# A helical minibinder against a PhoU domain

Our target was a PhoU domain-containing protein from the Bacteroidota/Chlorobiota group, possibly one domain of a longer chain. Its site combined a largely hydrophobic stretch of helices with neighboring loops and a few charged side chains.

Target sequence: MKLFNFLSDSRPPLVEQSLEDLGAMIDDASAMFAAATTYLLDNEALAVDLSAMDEEINAYEQKIRRAVIEHIAVDPRDELTLSLLLISIVQDAERCGDLAKSIAKAAALADAPRMGPHVEALRTIRDRVQALYPKAKSAFVTANTADAKAVMDEHDALKKEVSGYLKQLASATDLSSNLAVVLGISGRMIGRTSSHLSNIISSVAMPFDQIRRSPTWGDDE

Starting three-helix binder: MSDDEIVELIVEAAARETARKHGIRDPEEQEELRRFFRRHARIYLRFMESDGMVERFIRIFREILR

Predicted complex (target, then binder):
Amino acid sequence: MKLFNFLSDSRPPLVEQSLEDLGAMIDDASAMFAAATTYLLDNEALAVDLSAMDEEINAYEQKIRRAVIEHIAVDPRDELTLSLLLISIVQDAERCGDLAKSIAKAAALADAPRMGPHVEALRTIRDRVQALYPKAKSAFVTANTADAKAVMDEHDALKKEVSGYLKQLASATDLSSNLAVVLGISGRMIGRTSSHLSNIISSVAMPFDQIRRSPTWGDDE
Amino acid sequence: MSDDEIVELIVEAAARETARKHGIRDPEEQEELRRFFRRHARIYLRFMESDGMVERFIRIFREILR
């Protein structure tokens, strides 16, 4: 399957390689998110070396950045929009990896197993965010605007759900201070992960339409 | 050239090339392209700076706008 917006078979090899490397970044970020949130919410030890995976994501980011910058320097009008979008998307993917590491650090602050209805509620949100990773990756392969729109609509719903969750935590009387901090920090980070995945998807499918409908994440918070 | 001036150069070049490629002629839609690229342009500048490429890209983007 060719990558999105390629209507001919003439593509610079460096751009095609960068899109493949981005897919690998998304896979690594997905595995990091799964491991970190399983540690947080399901009380299971980390199954992977998050520092090593973060280093690999950072290496992909540097490789892609250099390839794209070199391509623009050599042939600036050849897919300029895609090249600039790749720079932005690569940073969103790197942020997903960073957020997974931060979730694991928040989980390490816990002084007891995480249990109870507030953990169950965050687990439901976690499962919905986890499902966005393969959809973000698939959007590049299919360049499907309906699928991208569905992901953005799911993110909009998740944004509201996370906001409500944090408000409920702030008012809860059935939590230790330790658990409230752990879940509050982690819930915010899970919400930010959803936002970065939504940014990746919106950049692929309908950049102009997405600009109008999906304002910059975080600037309005 | 200040960072703000370089950012606006990137924004204008990127928006114009995107509008050209996709046949976007409506001025309001073109302004929305500029807003999109402005949201990201400091990321572009930071990466160009870290590779020592800023002056080369200034020339490239000016050529796109000519």

Every binding outcome here came from a prediction, and the structures too were computed rather than measured. Each variant carried replacements in the binder and was compared with the parent sequence, meaning the best design up to that point.

## Helices 2 and 3 of the binder

We began with Glu32 to Lys, on helix 2, where the glutamate had rested against target Arg212. Computed binding held about level, and the parent sequence stayed. The lysine found no lasting partner, which suggested that the original contact contributed little.

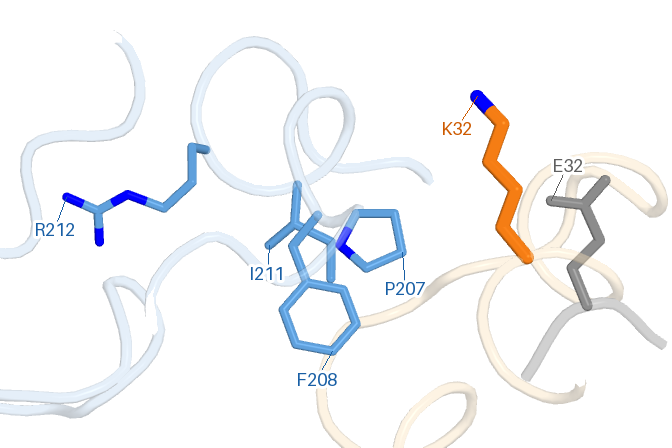
Glu32 to Lys near target Phe208, Ile211 and Arg212, with the old side chain gray, the new one orange and target residues blue. Dashes in these pictures mark polar contacts in a single prediction; the description keeps to bonds found in a majority of the models.

On helix 3, binder Arg56 lay against target Ala73 and hydrogen-bonded to its backbone. Arg56 to Glu made no real difference to predicted binding and was not kept. The glutamate only grazed Ala73, so the hydrogen bond was perhaps dispensable, or offset by new contacts elsewhere.

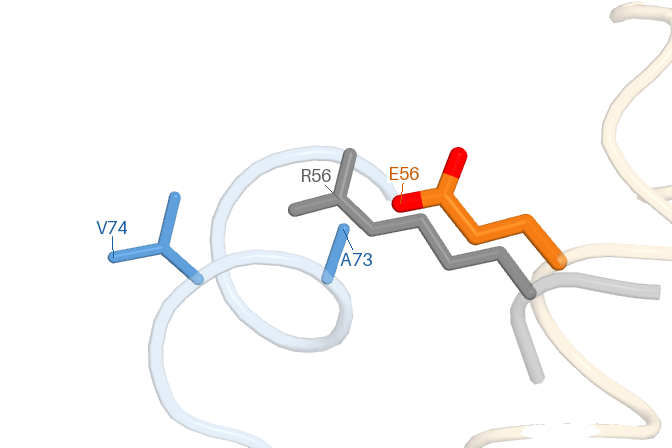
Arg56 to Glu beside target Ala73 and Val74.

The next variant combined Leu33 to Ile, Phe36 to Tyr and Arg46 to Leu. The old residues had, respectively, brushed target Ile211, contacted Leu85 and hydrogen-bonded to Gln91. Computed binding went down. Ile33 reached target Phe208 and Tyr36 hydrogen-bonded to target Ser203, but the Gln91 bond disappeared. That loss, or the cost of burying a hydroxyl, may have outweighed the gains.

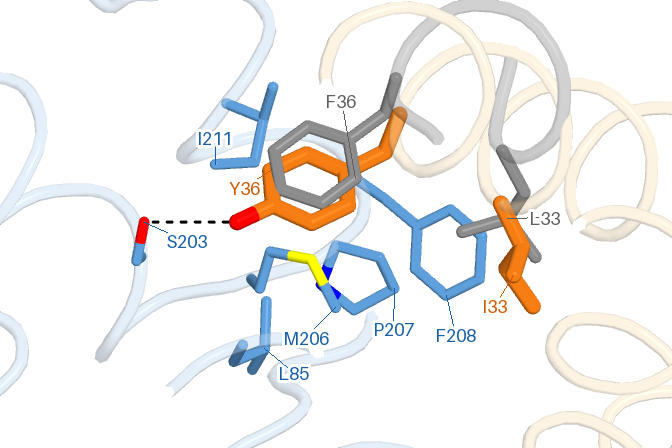
Phe36 to Tyr and Leu33 to Ile among target Leu85, Ser203, Met206 and Phe208.

Then came Glu32 to Asp, Arg56 to Leu and Glu63 to Arg, at positions that had touched target Arg212, Ala73 and, faintly, Arg77. The combination was predicted to diminish binding. Asp32 formed a salt bridge with Arg212, while Leu56 and Arg63 scarcely reached the target. Binder Ser50 and Asp51 both lost their polar links to target Arg65, a possible contributor.

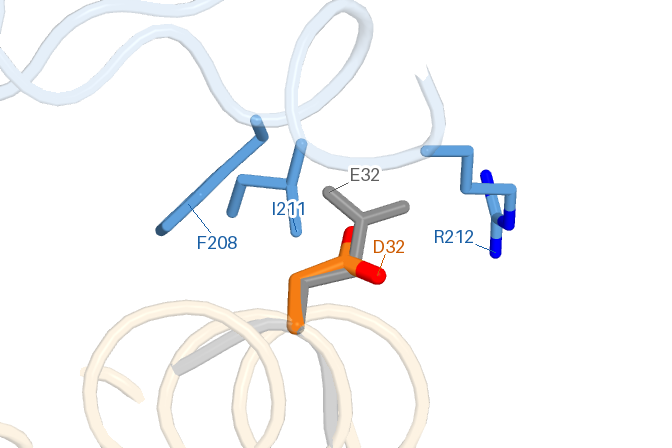
Glu32 to Asp near target Phe208 and Arg212, with the old binder laid onto the new pose.

Near the end of helix 3, binder Ile64 sat against target Arg77 and hydrogen-bonded to it through the binder's backbone. Ile64 to Leu was predicted to boost binding, and this variant became the parent sequence. Leucine contacted both target Pro76 and Arg77, and binder Phe37 gained target Leu84. Leucine branches farther from the backbone than isoleucine, which probably fitted this loop better.

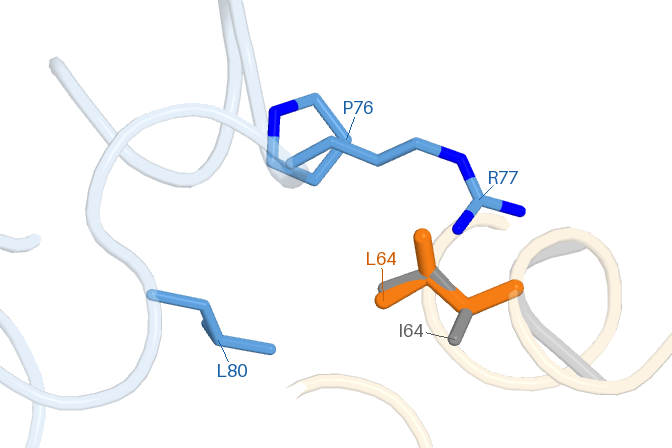
Ile64 to Leu beside target Pro76, Arg77 and Leu80.

## The central helices and the target's amino terminus

Ala13 to Trp, Ile43 to Met and Phe47 to Tyr came together. The alanine had just reached target Leu80, the isoleucine had met Gln91, and the phenylalanine had covered Arg65 and Ile87. Computed binding went down sharply. The binder could not be placed reliably, leaving no new contacts to interpret. Crowding by tryptophan in an alanine's space was plausible but was never tested alone.

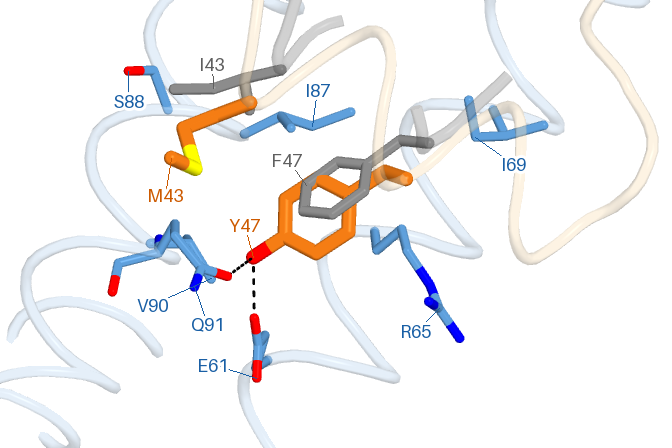
Phe47 to Tyr and Ile43 to Met with target Arg65, Ile87 and Gln91.

Another variant joined His22 to Tyr, Tyr44 to Phe and Ile58 to Val. His22 had touched target Leu3, Tyr44 had lain on target Leu84 and Ile87, and Ile58 had no regular target partner. Computed binding went up, and all three replacements were carried forward.

Tyr22 met target Phe4 and Phe6 and hydrogen-bonded to Asp9. Phe44 kept its predecessor's partners and added target Ile72, while Val58 stayed off the interface. Removing a hydroxyl among aliphatic side chains may have helped, as may the aromatic packing at position 22, but their shares could not be separated.

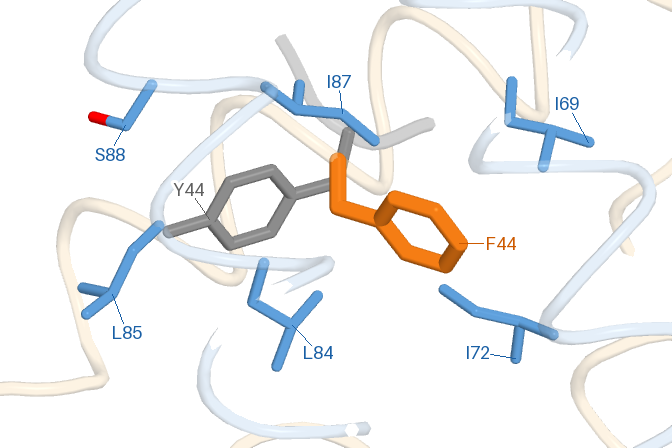
Tyr44 to Phe among target Ile72, Leu84 and Ile87.

## Charged edges and the patch around target Leu85

Next were Lys21 to Met, Arg35 to Pro and Phe36 to Tyr. The lysine had formed salt bridges with target Asp9 and Glu79, the arginine had sat near target Arg212, and the phenylalanine had touched target Phe6, Leu85 and Met206. This variant was predicted to diminish binding. Neither Met21 nor Pro35 held a target contact, and Tyr36 traded its packing for a bond to the backbone of target Ser203. Lost salt bridges, lost packing and a proline within the helix were all possible causes.

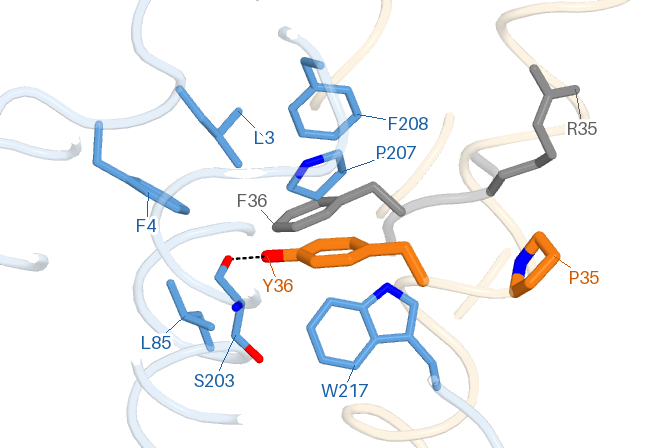
Phe36 to Tyr and Arg35 to Pro near target Leu85, Ser203 and Phe208.

Lys21 to Arg revisited that acidic edge, alongside Glu29 to Lys and Phe61 to His. Glu29 had paired with target Lys2, and Phe61 had leaned on target Leu80. Computed binding hardly moved, so the parent sequence stood. In a shifted pose, Arg21 kept the bridge to target Glu79, Lys29 met target Ile211 and Arg212, and His61 bonded to the backbone of target Pro76. Gains and losses apparently balanced.

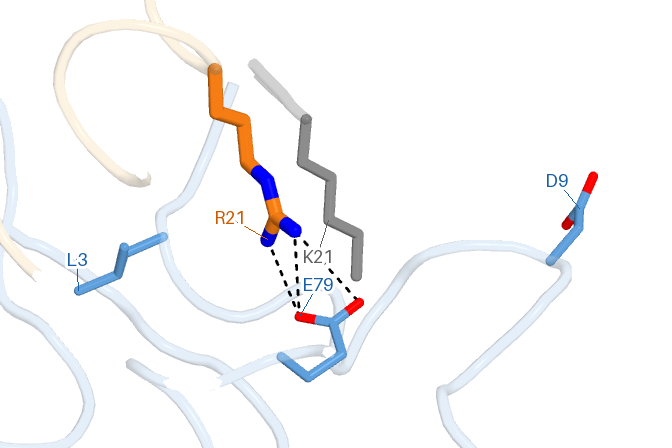
Lys21 to Arg with target Leu3, Asp9 and Glu79.

Tyr22 to Val, Glu32 to Gln and Phe36 to Trp altered the ring against target Phe4 and Phe6, a glutamate by then salt-bridged to target Arg212, and the ring on target Leu85. Together they sent computed binding down. Trp36 reached target Leu3, Thr81, Leu85 and Ser203, but Val22 touched only target Met1, and Gln32 merely skimmed target Ile211. Losing the tyrosine's packing and hydrogen bond may have been costly.

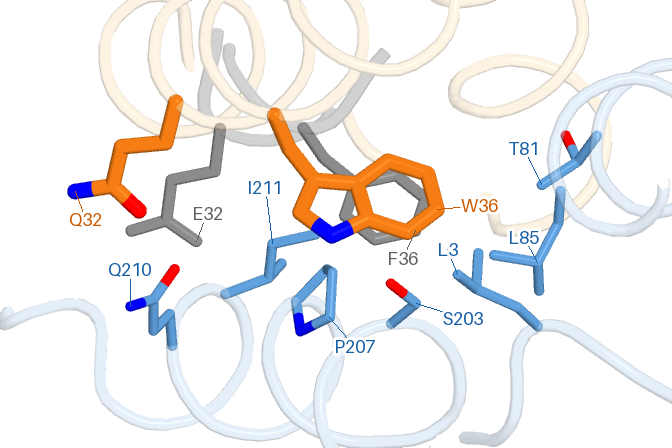
Phe36 to Trp and Glu32 to Gln around target Thr81, Leu85, Ser203 and Ile211.

Along helix 2 came Glu28 to Ser, Leu33 to Met and Arg46 to Gln. Glu28 had made a salt bridge with target Arg212, while the others had lightly touched target Phe208 and Gln91. These replacements were predicted to diminish binding. Met33 settled against Phe208, but Ser28 had no partner, binder Phe36 lost target Phe6 and Met206, and binder Asp51 lost its bridge to target Arg65. The new packing probably could not repay those losses.

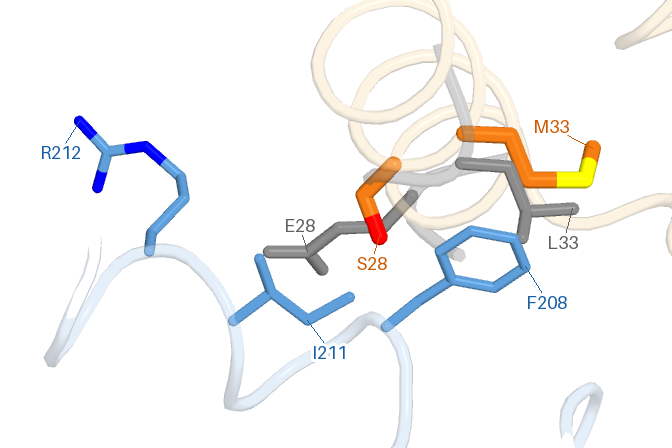
Leu33 to Met and Glu28 to Ser near target Phe208, Ile211 and Arg212.

## Along the target helix from Thr81 to Ser88

Thr18 to Tyr arrived with Glu32 to Ile and Phe57 to Trp. Thr18 had touched target Phe6 and hydrogen-bonded to Thr81, Glu32 had paired with target Arg212, and Phe57 had covered target Ile69, Ile72 and Ala73. Predicted binding was essentially unchanged, and nothing was kept. The binder shifted, with Tyr18 against Thr81, Ile32 against target Gln210 and Ile211, and Trp57 still on Ile69 and Ile72. Fresh packing may have compensated for lost polar contacts.

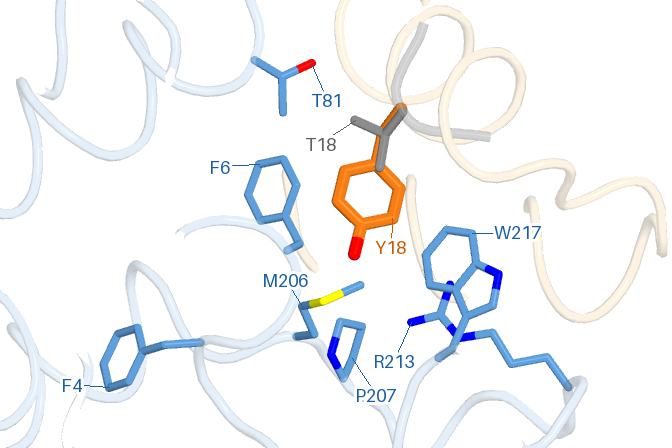
Thr18 to Tyr with target Phe4, Phe6 and Thr81.

On helix 1, binder Ile10 rested on target Leu84. With Ile10 to Leu, computed binding went down. Leucine still touched Leu84, so the local contacts did not explain the result. Farther away, binder Tyr22 and Phe36 lost partners, hinting that the altered branching disturbed how the binder sat.

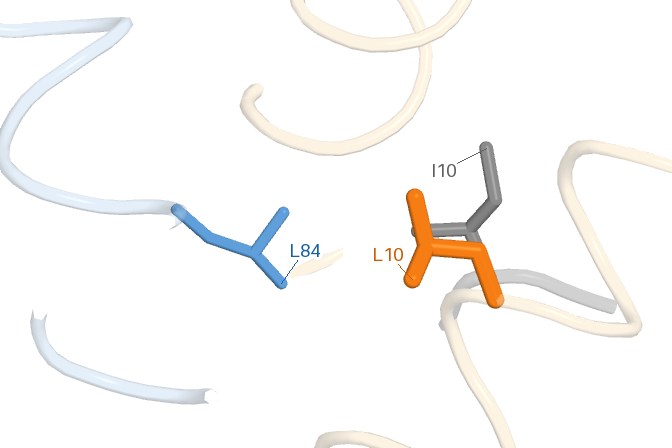
Ile10 to Leu beside target Leu84.

Glu32 to Met, Phe36 to Trp and His40 to Pro followed. Glu32 had engaged target Ile211 and Arg212, Phe36 had contacted target Phe6, Leu85 and Met206, and His40 had touched target Leu85 and hydrogen-bonded to Ser88. The trio was predicted to boost binding and entered the parent sequence.

Met32 lay against target Phe208, Trp36 spanned target Leu85, Ser203, Met206 and Pro207, and Pro40 met target Leu84 and Ser88. Proline usually strains a helix, but its compact ring may have allowed a closer approach here. Since Trp36 had also appeared in a losing variant, any benefit from it probably depended on its neighbors.

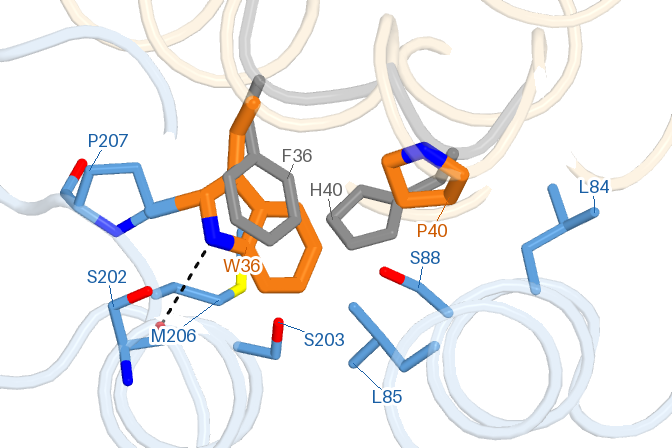
Phe36 to Trp and His40 to Pro among target Leu84, Leu85, Ser88, Met206 and Pro207.

## Around target Arg65, Leu80 and Ser88

Binder Ser50 had no persistent target contact in this parent sequence. Ser50 to Glu left computed binding about where it was and was not adopted. The glutamate did form a salt bridge with target Arg65, but exposed charges interact well with water, so pairing them probably gained little.

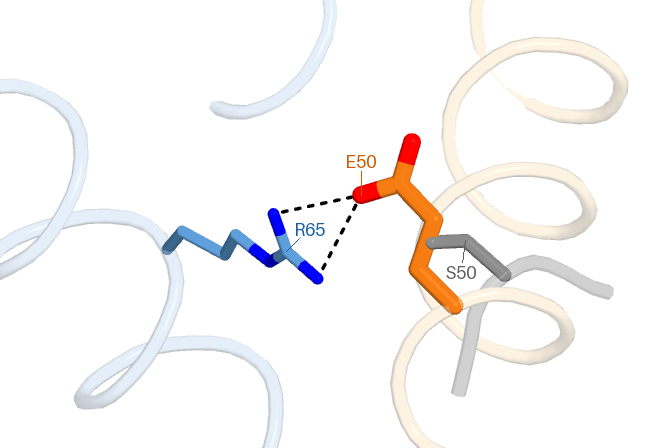
Ser50 to Glu beside target Arg65.

Met1 to Pro, Pro40 to Ser and Phe61 to Leu changed a loop residue off the interface, the proline against target Leu84 and Ser88, and the ring on target Leu80. Computed binding went down steeply. Pro1 stayed clear of the target, and Ser40 kept Leu84 while hydrogen-bonding to Ser88, but Leu61 hardly reached Leu80. Binder Glu17 and Lys21 also lost their salt bridges to target Arg77 and Glu79. That whole edge may have loosened, though no single replacement could be blamed.

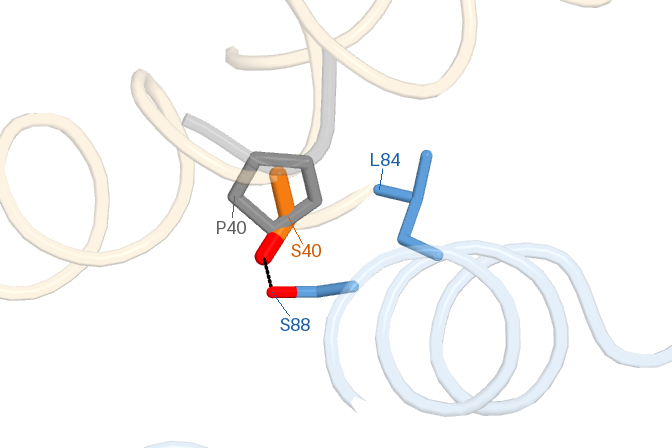
Pro40 to Ser with target Leu84 and Ser88.

## The interface as a whole

The best design carried Tyr22, Met32, Trp36, Pro40, Phe44, Val58 and Leu64. Together, these replacements were predicted to boost binding greatly over the start, in a confidently modelled interface.

Final sequence: MSDDEIVELIVEAAARETARKYGIRDPEEQEMLRRWFRRPARIFLRFMESDGMVERFVRIFRELLR

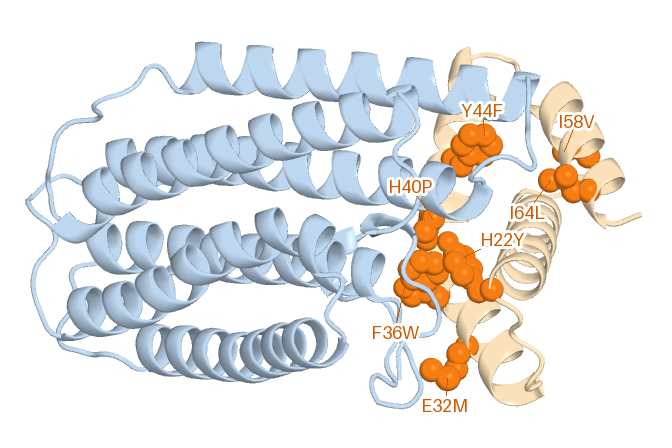
The whole final complex, with the target pale blue, the binder pale orange and side chains that differ from the start as orange spheres.

So what did this target want? The predictions favored a hydrophobic center, with binder Phe44, Phe47 and Phe57 over the patch formed by target Ile69, Ile72 and Ile87, and binder Phe61 on target Leu80. Shape mattered, since single replacements favored isoleucine at binder position 10 against target Leu84, but leucine at 64 against target Pro76 and Arg77.

Other preferences emerged only in groups. Binder Tyr22, against target Phe4, came with the hydroxyl-free ring at 44. Flexible Met32, broad Trp36 and compact Pro40 together covered the target from Leu84 and Leu85 across to Phe208. At the rim, the favored design kept an acid at 17 for target Arg77, a hydroxyl at 18 for target Thr81 and a base at 21 for target Glu79.

The predictions disfavored combinations that placed tyrosine at binder position 36, put tryptophan at 13, shrank the rings at 22 or 61 to aliphatic side chains, or broke the bridge to target Glu79. An extra exposed salt bridge brought no clear gain, and the favored designs instead fitted nonpolar side chains closely while preserving the charge pairs on helix 1.